# Fitting an antibody to a Hydrotalea DUF4288 protein

The antibody Fv studied here covered a mixed surface on a DUF4288 domain-containing protein from Hydrotalea. Its light chain (VL) lay against a helix bearing aliphatic side chains and lysines, while its heavy chain (VH) reached across neighboring strands with acidic and aromatic residues.

Target sequence: MNCYIAKMVFRIVCGNGNHTPQFDEQIRLFYATHQQEALQKAIVLGKAEEDCFMNIHQQPVQWQFIAITALYDIQSPTDGIEIASCIKEVDNAENYLYITHKKAVQVVEANSLQTQTIY

Starting antibody: VH: QVQLVQSGAEVKKPGASVKVSCKASGYTFTRVRINWMRQAPGQGLEWMGWIMAGAAPPTYADKFQGRVTFTLDTSISTAYMELSRLRSDDTAVYYCARGEGPSSSRAGIFTIWGQGTLVTVSS VL: DVVMTQSPLSLPVTLGQPASISCRSSQSLLNEDGPYRLHWYLQKPGQSPQLLIYLLSFRFSGVPDRFSGSGSGTDFTLKISRVEAEDVGVYYCMQGDKDPPTFGQGTKLEIK

This is the structural model for those sequences.
């Protein structure tokens, strides 16, 4: 069995969709014997995790599975192994660095991380 | 490592209420749903409902609607289940459980379970 | 509610022999091009339930490959190719497709 990392993308729609578009990009781990099996597991799980429920405002909230947008094979897990990488081009280096250092502080503090609810 | 730790066993009289706690370690309650199940002695598992932090109200199974209340205290990563107007047939082990991912509640895939809390209702 | 019916309710097995547990739903769990939200849990003596098989046939992390799940429509099966002492406990099928989620009544696997 090999370890695979998949990027799973969902769209979140509240009510009739008259709101800022929202997407949830999840990083999920799968064990499989080969890449095609891992991809199939990820797709099947994404479809199974589609959801619809009512928020506090009595509006339906839908989680629509869109696609698997990345799949990485983790062949030999060792200290420092690269799982994924992405080169980013940004318009403003100082702003990127400012946000980066804020995120780094949050990692050090561990207890300060919070998730915003969109529904 | 992620764990759910429940409060200790309780003995109650009929007509009383019980409040079972379920504390998470290794994560905070974000978009993850906490599900509650119970298991009467010698019987199978029964789903009671779920709660999630955020904008959605708790969902209760019809059988328990009006008697059960789920709450969360996100500051201490603890979920609570309160069952009122207890009867002898409410004697059971009560479990909290969750799935792995933030969106896995729909599928019913419960990967992490609390150790269970025995509630005994007797006169 | 969808009733999940397991067979047998008691399953004594000799070590090293195969075992098979049936689960039948009162309604079809078939979805158009969607997965079966049918899962199997094991409750070992004195423990909480633990996930074995999810979405019909996927083994959860750490579950030995001697466990397999299959089925379609209303009929589902858990198979253990060679029973080991650690497999003792109560097995539950569970559907998460229709509200409310429901469990089978359980199958107690024992070593003869």
């Amino acid at each position: 069995m090999n370890c695979y990392i998949a990027k799973m993308v969902f769209r979140i729609v509240c009510g009739n969709g008259n709101h800022t578009p929202q997407f949830d990009e999840q990083i999920r781990l799968f064990y499989a014997t080969h890449q095609q099996e891992a991809l199939q597991k990820a797709i099947v799980l994404g479809k199974a995790e589609e959801d619809c429920f009512m928020n506090i405002h009595q509006q339906p909230v839908q989680w629509q599975f869109i696609a698997i947008t990345a799949l990485y094979d983790i062949q030999s897990p060792t200290d420092g192994i690269e799982i994924a990488s992405c080169i980013k081009e940004v318009d403003n280096a100082e702003n990127y660095l400012y946000i980066t250092h804020k995120k780094a502080v949050q990692v050090v503090e561990a207890n300060s991380l919070q998730t915003q609810t969109i529904y | 490592q992620v764990q759910l730790v429940q409060s200790g066993a309780e003995v109650k009289k009929p007509g009383a209420s019980v409040k079972v706690s379920c504390k998470a370690s290794g994560y905070t309650f974000t978009r993850v749903r906490i599900n509650w199940m119970r298991q009467a002695p010698g019987q199978g598992l029964e789903w009671m409902g779920w709660i999630m932090a955020g904008a959605a109200p708790p969902t209760y199974a019809d059988k328990f609607q009006g008697r059960v209340t789920f709450t969360l205290d996100t500051s201490i990563s603890t979920a609570y289940m309160e069952l009122s107007r207890l009867r002898s047939d409410d004697t059971a082990v009560y479990y909290c459980a969750r799935g792995e991912g933030p969106s896995s509640s729909r599928a019913g895939i419960f990967t992490i379970w609390g150790q269970g809390t025995l509630v005994t209702v007797s006169s | 509610d969808v009733v999940m019916t397991q067979s047998p309710l008691s399953l004594p097995v000799t070590l090293g022999q195969p075992a098979s547990i049936s689960c039948r739903s009162s309604q079809s769990l078939l979805n158009e091009d969607g997965p079966y939200r049918l899962h199997w849990y094991l409750q070992k003596p004195g423990q909480s339930p633990q996930l074995l098989i999810y979405l019909l046939s996927f083994r959860f992390s750490g579950v030995p490959d001697r466990f397999s799940g299959s089925g379609s429509g209303t009929d589902f099966t858990l198979k253990i190719s060679r029973v080991e002492a650690e497999d003792v406990g109560v097995y539950y099928c569970m559907q998460g497709d229709k509200d409310p989620p429901t469990f089978g009544q359980g199958t107690k696997l024992e070593i003869k």

None of these antibodies was made or assayed, and all structures and binding effects are predictions. Each candidate was built on the best design so far, called the template, and compared with it. Numbering runs sequentially along each chain. Antibody residues are marked VH or VL, and unmarked residues belong to the target.

## The helix face and the acidic strands

The first candidate combined VH P102A/R106G with VL L55N. VH Pro102 had rested on Gln26, VH Arg106 on Asp51, and VL Leu55 on Val44, Leu45 and Ala48. Computed binding went down sharply, and no reliable complex emerged. A loosened CDR-H3 and a polar amide on a hydrophobic patch were both plausible causes.

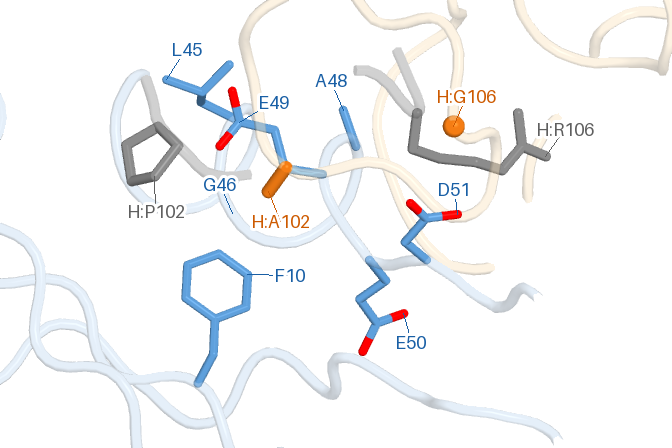
VH P102A/R106G overlaid on the template pose near target Phe10, Glu49 and Asp51, with old side chains gray, new ones orange and target residues blue. The close-ups each come from a single predicted structure, whose polar contacts are dashed; a bond that most other predictions lack is treated as absent in the text.

VH R31Q/R33M replaced both arginines of CDR-H1. VH Arg31 had formed a salt bridge with Asp24 and touched Trp63 and Thr115, while VH Arg33 paired with Asp51. The result was a steep fall in computed binding, with the antibody's position left uncertain. Neutral side chains cannot form salt bridges, which probably mattered on this acidic surface.

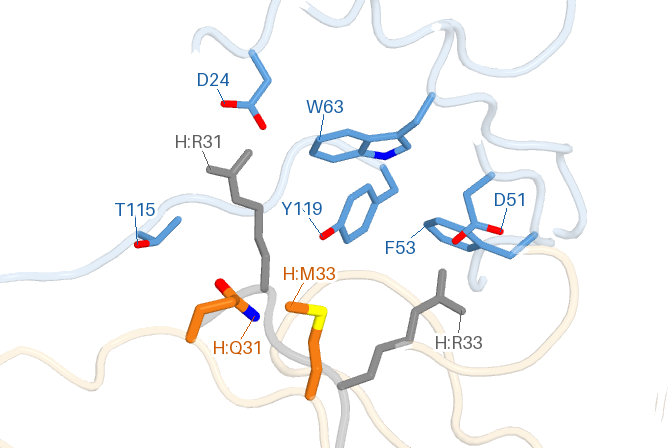
VH R31Q/R33M overlaid on the template pose beside target Asp24, Asp51 and Trp63.

In VH G54M/R106E, the glycine had only grazed Thr117, and the arginine had lain against Asp51. Computed binding dropped far below the template's. There was no trustworthy structure to inspect, but a glutamate near Glu49, Glu50 and Asp51 would be expected to meet repulsion.

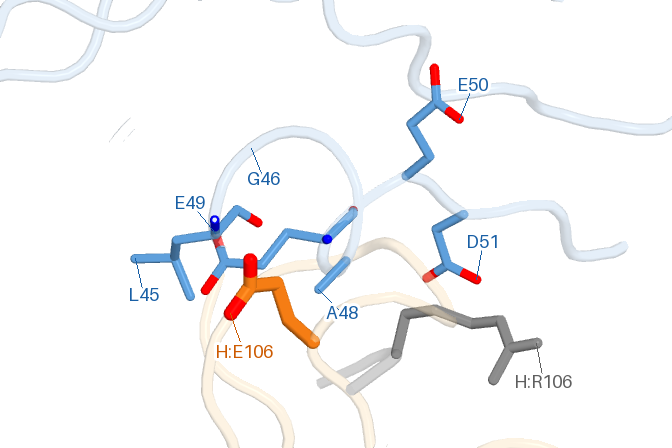
VH R106E superimposed on the template pose near target Glu49, Glu50 and Asp51.

VL L55F enlarged the leucine that sat on Val44, Leu45 and Ala48. This mutation alone sent computed binding down a long way and left the docking unresolved. Both residues are hydrophobic, so the likely problem was shape: a rigid ring may not fit where leucine did.

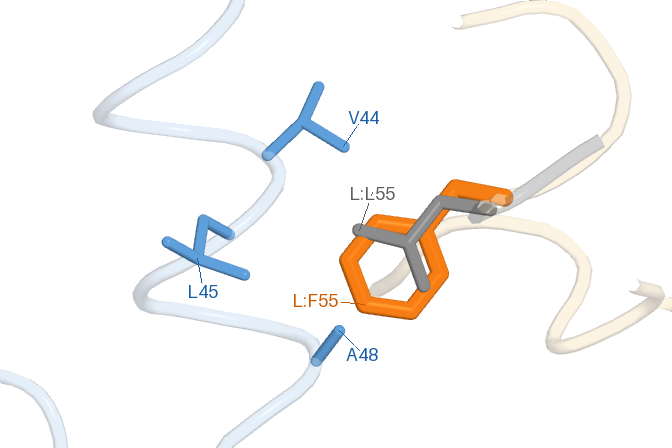
VL L55F with target Val44, Leu45 and Ala48.

Next came VH S103D with VL P35N/L55I. VH Ser103 had hydrogen-bonded to Gln26 and touched Trp63, VL Pro35 had covered Val44, Lys47 and Ala48, and VL Leu55 lay on the same helix. Computed binding fell heavily, with no dependable pose. Added negative charge and disturbed helix packing could each have contributed.

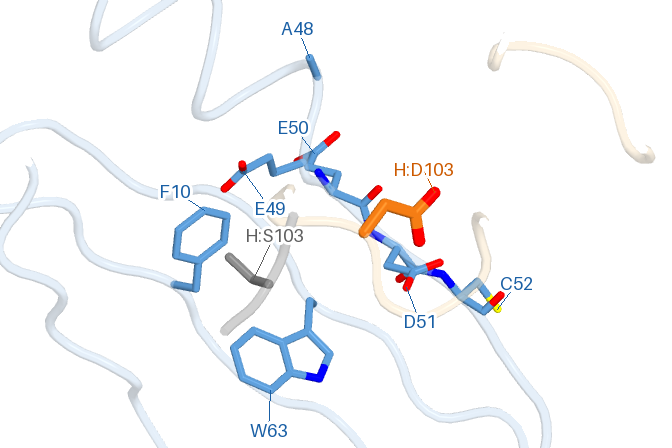
VH S103D overlaid on the template pose near target Glu49, Asp51 and Trp63.

VH R106Y and VL R37W exchanged arginines for aromatics. The former arginine had contacted Asp51, and the latter had hydrogen-bonded to the backbone of Lys47 and Ala48. A large loss of computed binding followed, and the antibody could not be placed with confidence. Arginine suits the exposed carbonyls near a helix end, a role tryptophan would probably fill poorly.

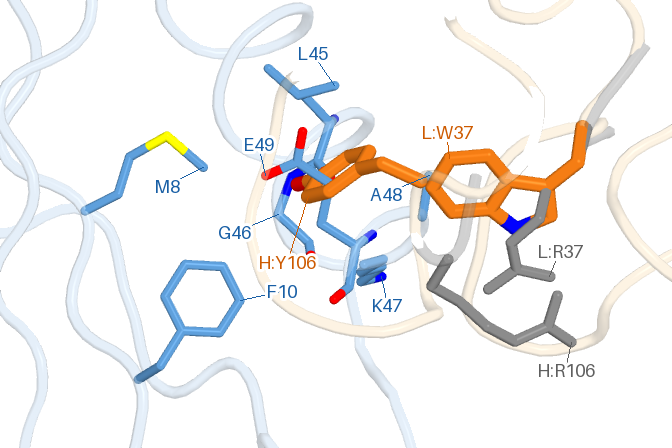
VH R106Y and VL R37W set on the template pose by target Lys47, Ala48 and Glu49.

Another candidate joined VH S103L, at the serine bonded to Gln26, with VL F58K, at the ring lying on Lys41 and Val44. Computed binding went far down, leaving no credible arrangement. Leucine has no hydroxyl to offer Gln26, and the new lysine may have repelled Lys41, but these effects could not be separated.

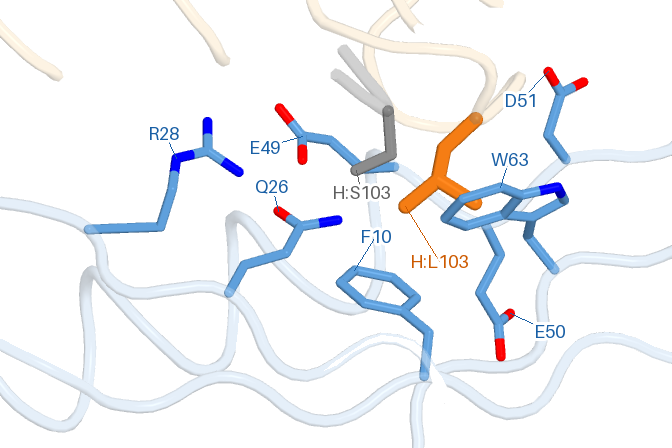
VH S103L overlaid on the template pose near target Gln26, Arg28 and Trp63.

## Around target Phe53 and along the helix

VH M52Q/A107P changed a methionine that touched Phe53 and an alanine that touched Ala48. Computed binding stayed about level, and the template was kept. Neither new residue held a steady contact. The antibody shifted, losing the bridge from VH Arg33 to Asp51 but gaining one from VH Glu100 to Arg28, among other exchanges that may have canceled out.

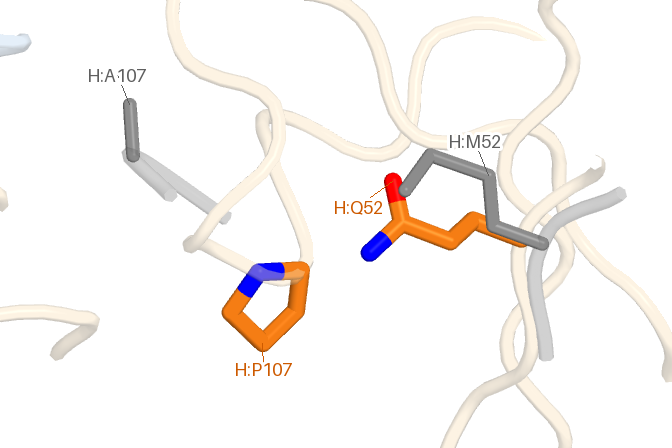
VH M52Q/A107P with the template laid onto the new pose and no target residue near enough to draw.

VL F58Q put an amide in place of the ring on Lys41 and Val44. Computed binding went down, and the pose became uncertain. As the only mutation, it suggested that the ring's packing against valine and the hydrocarbon stem of lysine was useful.

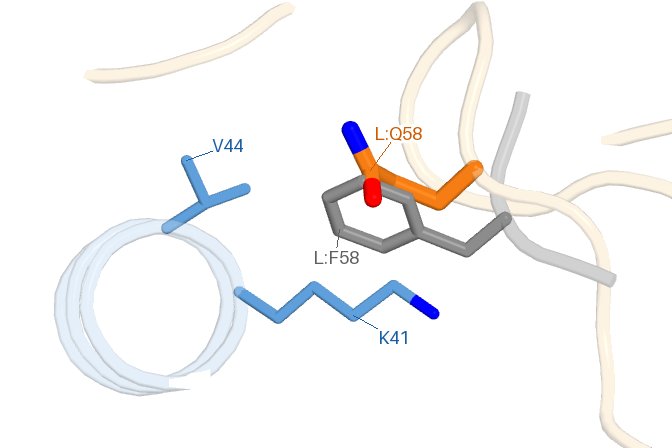
VL F58Q with target Lys41 and Val44.

VH T30Y/A55Y introduced tyrosines where the threonine had met Thr115 and the alanine had skimmed Asn55, Ile56 and Tyr119. There was little change in computed binding, so neither was retained. In a shifted pose, VH Tyr55 lay on Phe53 while VH Tyr30 found no lasting partner, perhaps an even trade.

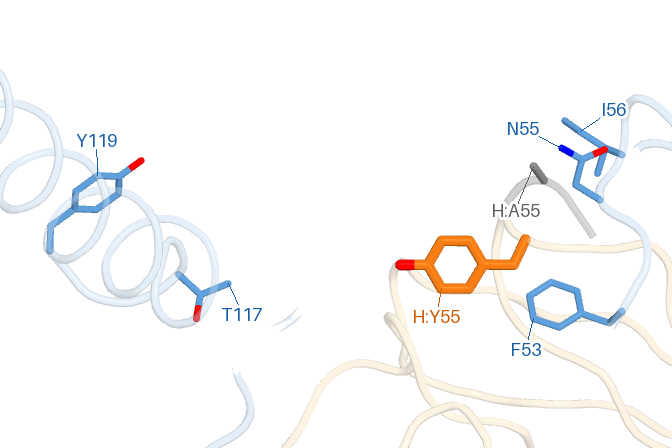
VH A55Y among target Phe53, Asn55, Ile56 and Tyr119.

VH G101K, at a glycine just within reach of Arg28, was paired with VL F58Q, again replacing the ring on Lys41 and Val44. Computed binding plunged, and no reliable pose was found. The loss exceeded that from VL F58Q alone, suggesting that the lysine added a penalty, possibly through crowding or repulsion near Arg28.

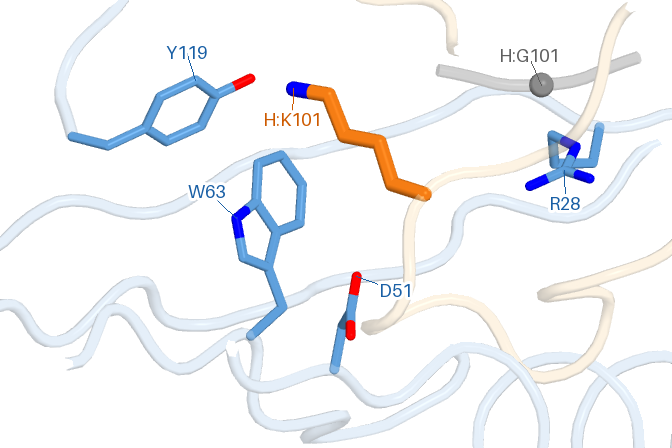
VH G101K superimposed on the template pose near target Arg28, Asp51 and Trp63.

## CDR-H2 and the strand edge

VH P57K replaced a proline that leaned on Asn55 and Ile56. Computed binding went up, and this candidate became the template. The lysine itself made no persistent contact. Instead, neighboring VH Ala56 left Phe53 to pack against Met54 and form a main-chain hydrogen bond with it, while VH Thr30 let go of Thr115. Removing proline's constraint probably allowed the loop to align with the target's backbone.

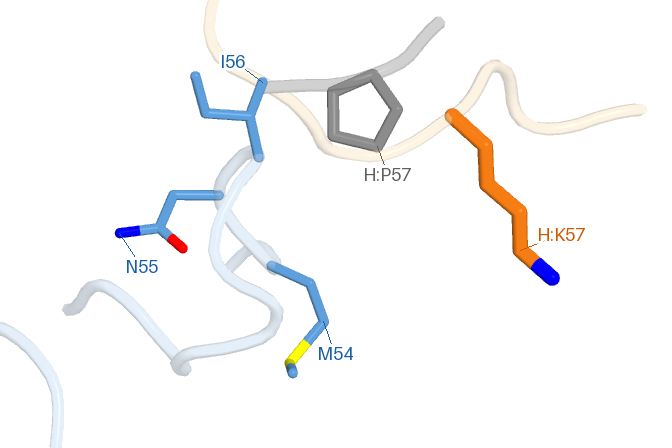
VH P57K beside target Met54, Asn55 and Ile56.

On this template, VH A55K was combined with VL S61V. The alanine had brushed the stretch from Phe53 to Ile56, and the serine had touched Tyr31. Computed binding declined. VL Val61 still met Tyr31, but VH Lys55 had no steady partner, and the antibody moved. New CDR-H3 contacts with Phe10, Arg28 and Leu45 apparently did not repay the loss of the Met54 hydrogen bond, the Asp51 salt bridge and the packing of VH Met52 on Phe53.

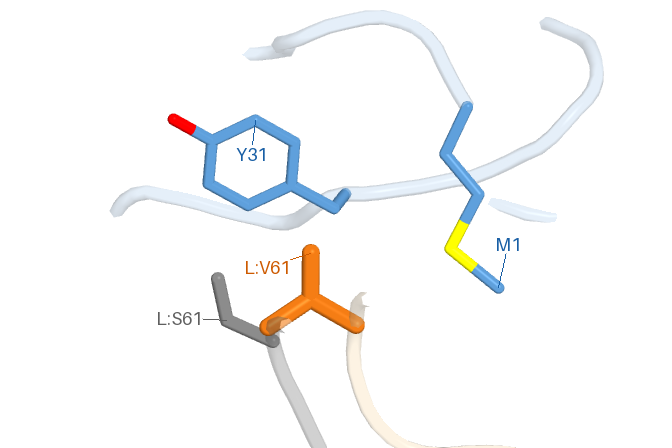
VL S61V with target Met1 and Tyr31.

## CDR-H3 between target Arg28 and Asp51

VH G101W/A107V added bulk at the glycine near Arg28 and the alanine on Ala48. The pair lowered computed binding. VH Trp101 did reach Arg28 and Glu49, but VH Val107 scarcely met Ala48, and VL Pro35 lost Lys47. The larger side chains may have propped the antibody away from the helix, so that a local gain cost contacts elsewhere.

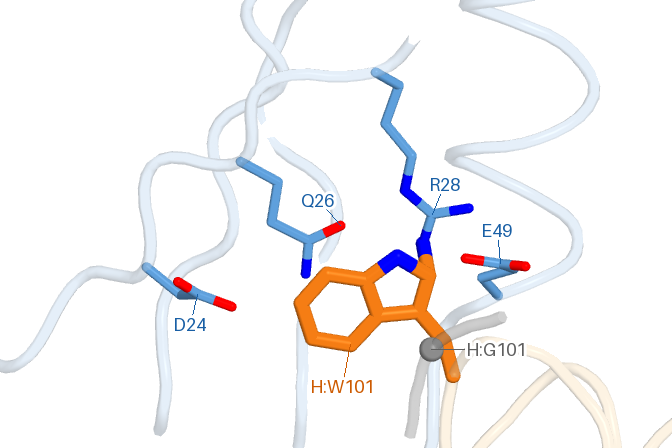
VH G101W among target Asp24, Gln26, Arg28 and Glu49.

VH G101S/S104P/A107S revisited those positions by Arg28 and Ala48 and also changed a serine hydrogen-bonded to Glu49. Computed binding rose, and all three mutations entered the template. VH Pro104 nestled against Asp51, Phe53 and Trp63, VH Ser107 met Ala48 and Glu49, and VH Ser101 made only glancing contacts. VH Ser105 gained a backbone hydrogen bond to Asp51 and VH Arg106 reached Glu50, although VH Arg31 lost its bridge to Asp24. Proline packs well against aromatic rings and may also have steadied the loop, but its share of the gain was not isolated.

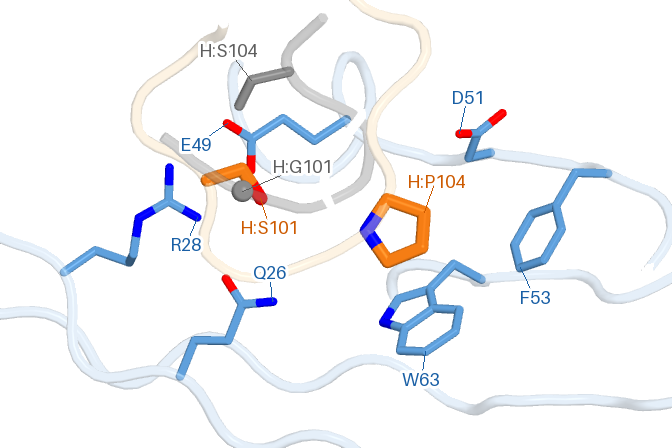
VH G101S/S104P near target Arg28, Asp51, Phe53 and Trp63, with the template laid onto the new pose.

## The CDR-H2 tip and the VL loops

VH G54L was tried with VL G96A. The VH glycine now shared a main-chain hydrogen bond with Ile56, whereas the VL glycine had no regular target contact. Up went computed binding, and both mutations were carried forward. VH Leu54 packed against Phe53 and Tyr119, a plausible hydrophobic gain. VL Ala96 remained without a steady partner, though an indirect contribution could not be excluded.

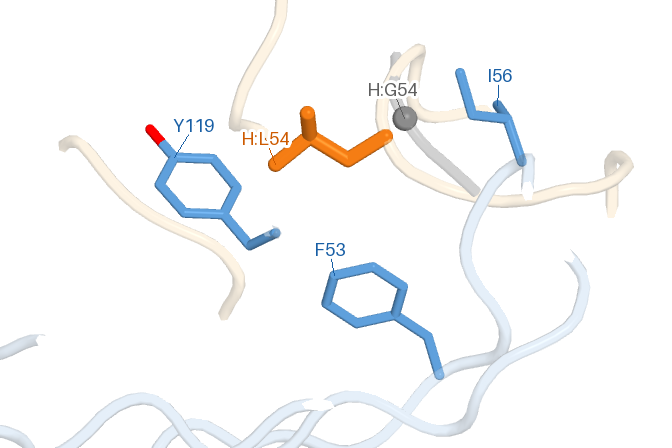
VH G54L with target Phe53, Ile56 and Tyr119.

VH A55G came with VL P35V/F58Y. The alanine had lightly touched Phe53 through Ile56, the proline had covered Val44, Lys47 and Ala48, and the phenylalanine had rested on Lys41 and Val44. Computed binding went down. VL Tyr58 kept the old ring's contacts, but VL Val35 no longer reached Ala48, and VL Arg37 lost its hydrogen bond there. In CDR-H2, VH Gly55 bonded to the Ile56 backbone, the Met54 bond passed from VH Ala56 to VH Lys57, and Phe53 exchanged VH Leu54 for VH Trp50 and VH Ala56. Either this rearrangement or the looser hold on the helix could explain the decline.

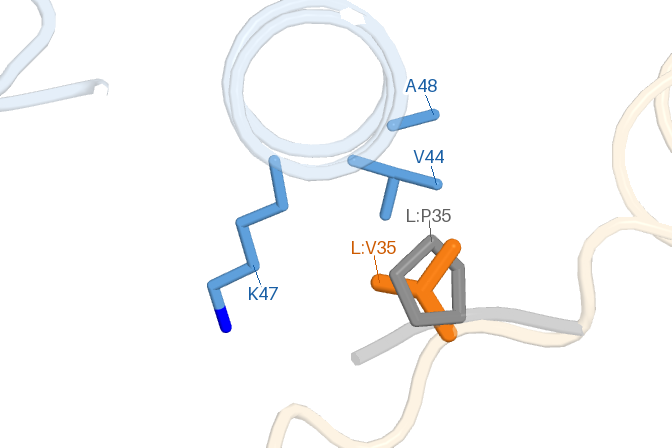
VL P35V with target Val44, Lys47 and Ala48.

## The whole interface

The best design carried VH G54L/P57K/G101S/S104P/A107S and VL G96A. Its computed binding was far above that of the starting antibody, and its interface was predicted with moderate confidence.

Final antibody: VH: QVQLVQSGAEVKKPGASVKVSCKASGYTFTRVRINWMRQAPGQGLEWMGWIMALAAKPTYADKFQGRVTFTLDTSISTAYMELSRLRSDDTAVYYCARGESPSPSRSGIFTIWGQGTLVTVSS VL: DVVMTQSPLSLPVTLGQPASISCRSSQSLLNEDGPYRLHWYLQKPGQSPQLLIYLLSFRFSGVPDRFSGSGSGTDFTLKISRVEAEDVGVYYCMQADKDPPTFGQGTKLEIK

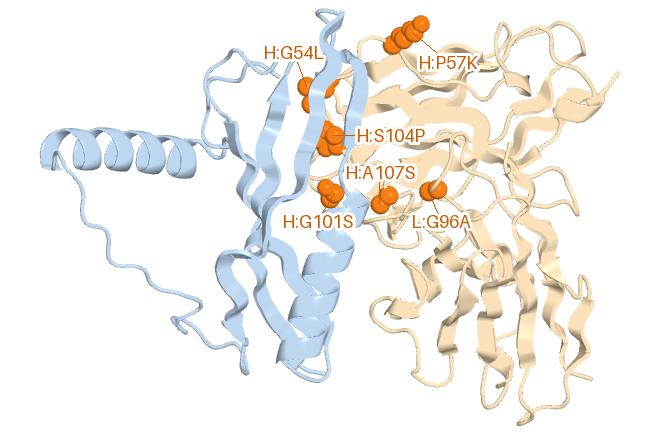
The final complex, with the target pale blue, the antibody pale orange and the side chains that differ from the start as orange spheres.

On the helix from Lys41 to Ala48, the predictions favored closely fitted nonpolar side chains: VL Pro35, VL Leu55 and VL Phe58, with VL Arg37 bonding to the backbone. Single mutations argued directly against phenylalanine at VL 55 and glutamine at VL 58.

Near the acidic residues, they favored keeping VH Arg33 and VH Arg106, with VH Ser103 hydrogen-bonding to Asp24 and Gln26. Small residues suited VH 101 and 107. The aromatic patch of Phe53, Trp63 and Tyr119 was best matched by hydrophobic VH Met52, VH Leu54 and VH Pro104. Most of these preferences came from combined mutations and were therefore less certain. At the strand edge, lysine in place of proline at VH 57 was favored on its own, apparently by letting VH Ala56 pair with Met54.

The predictions thus counseled against negative charge in the part of CDR-H3 facing Glu49 to Asp51, large side chains at VH 101, and polar replacements on the helix face. They favored adding hydrophobic packing and backbone hydrogen bonds along the strand while leaving the hold on the helix intact.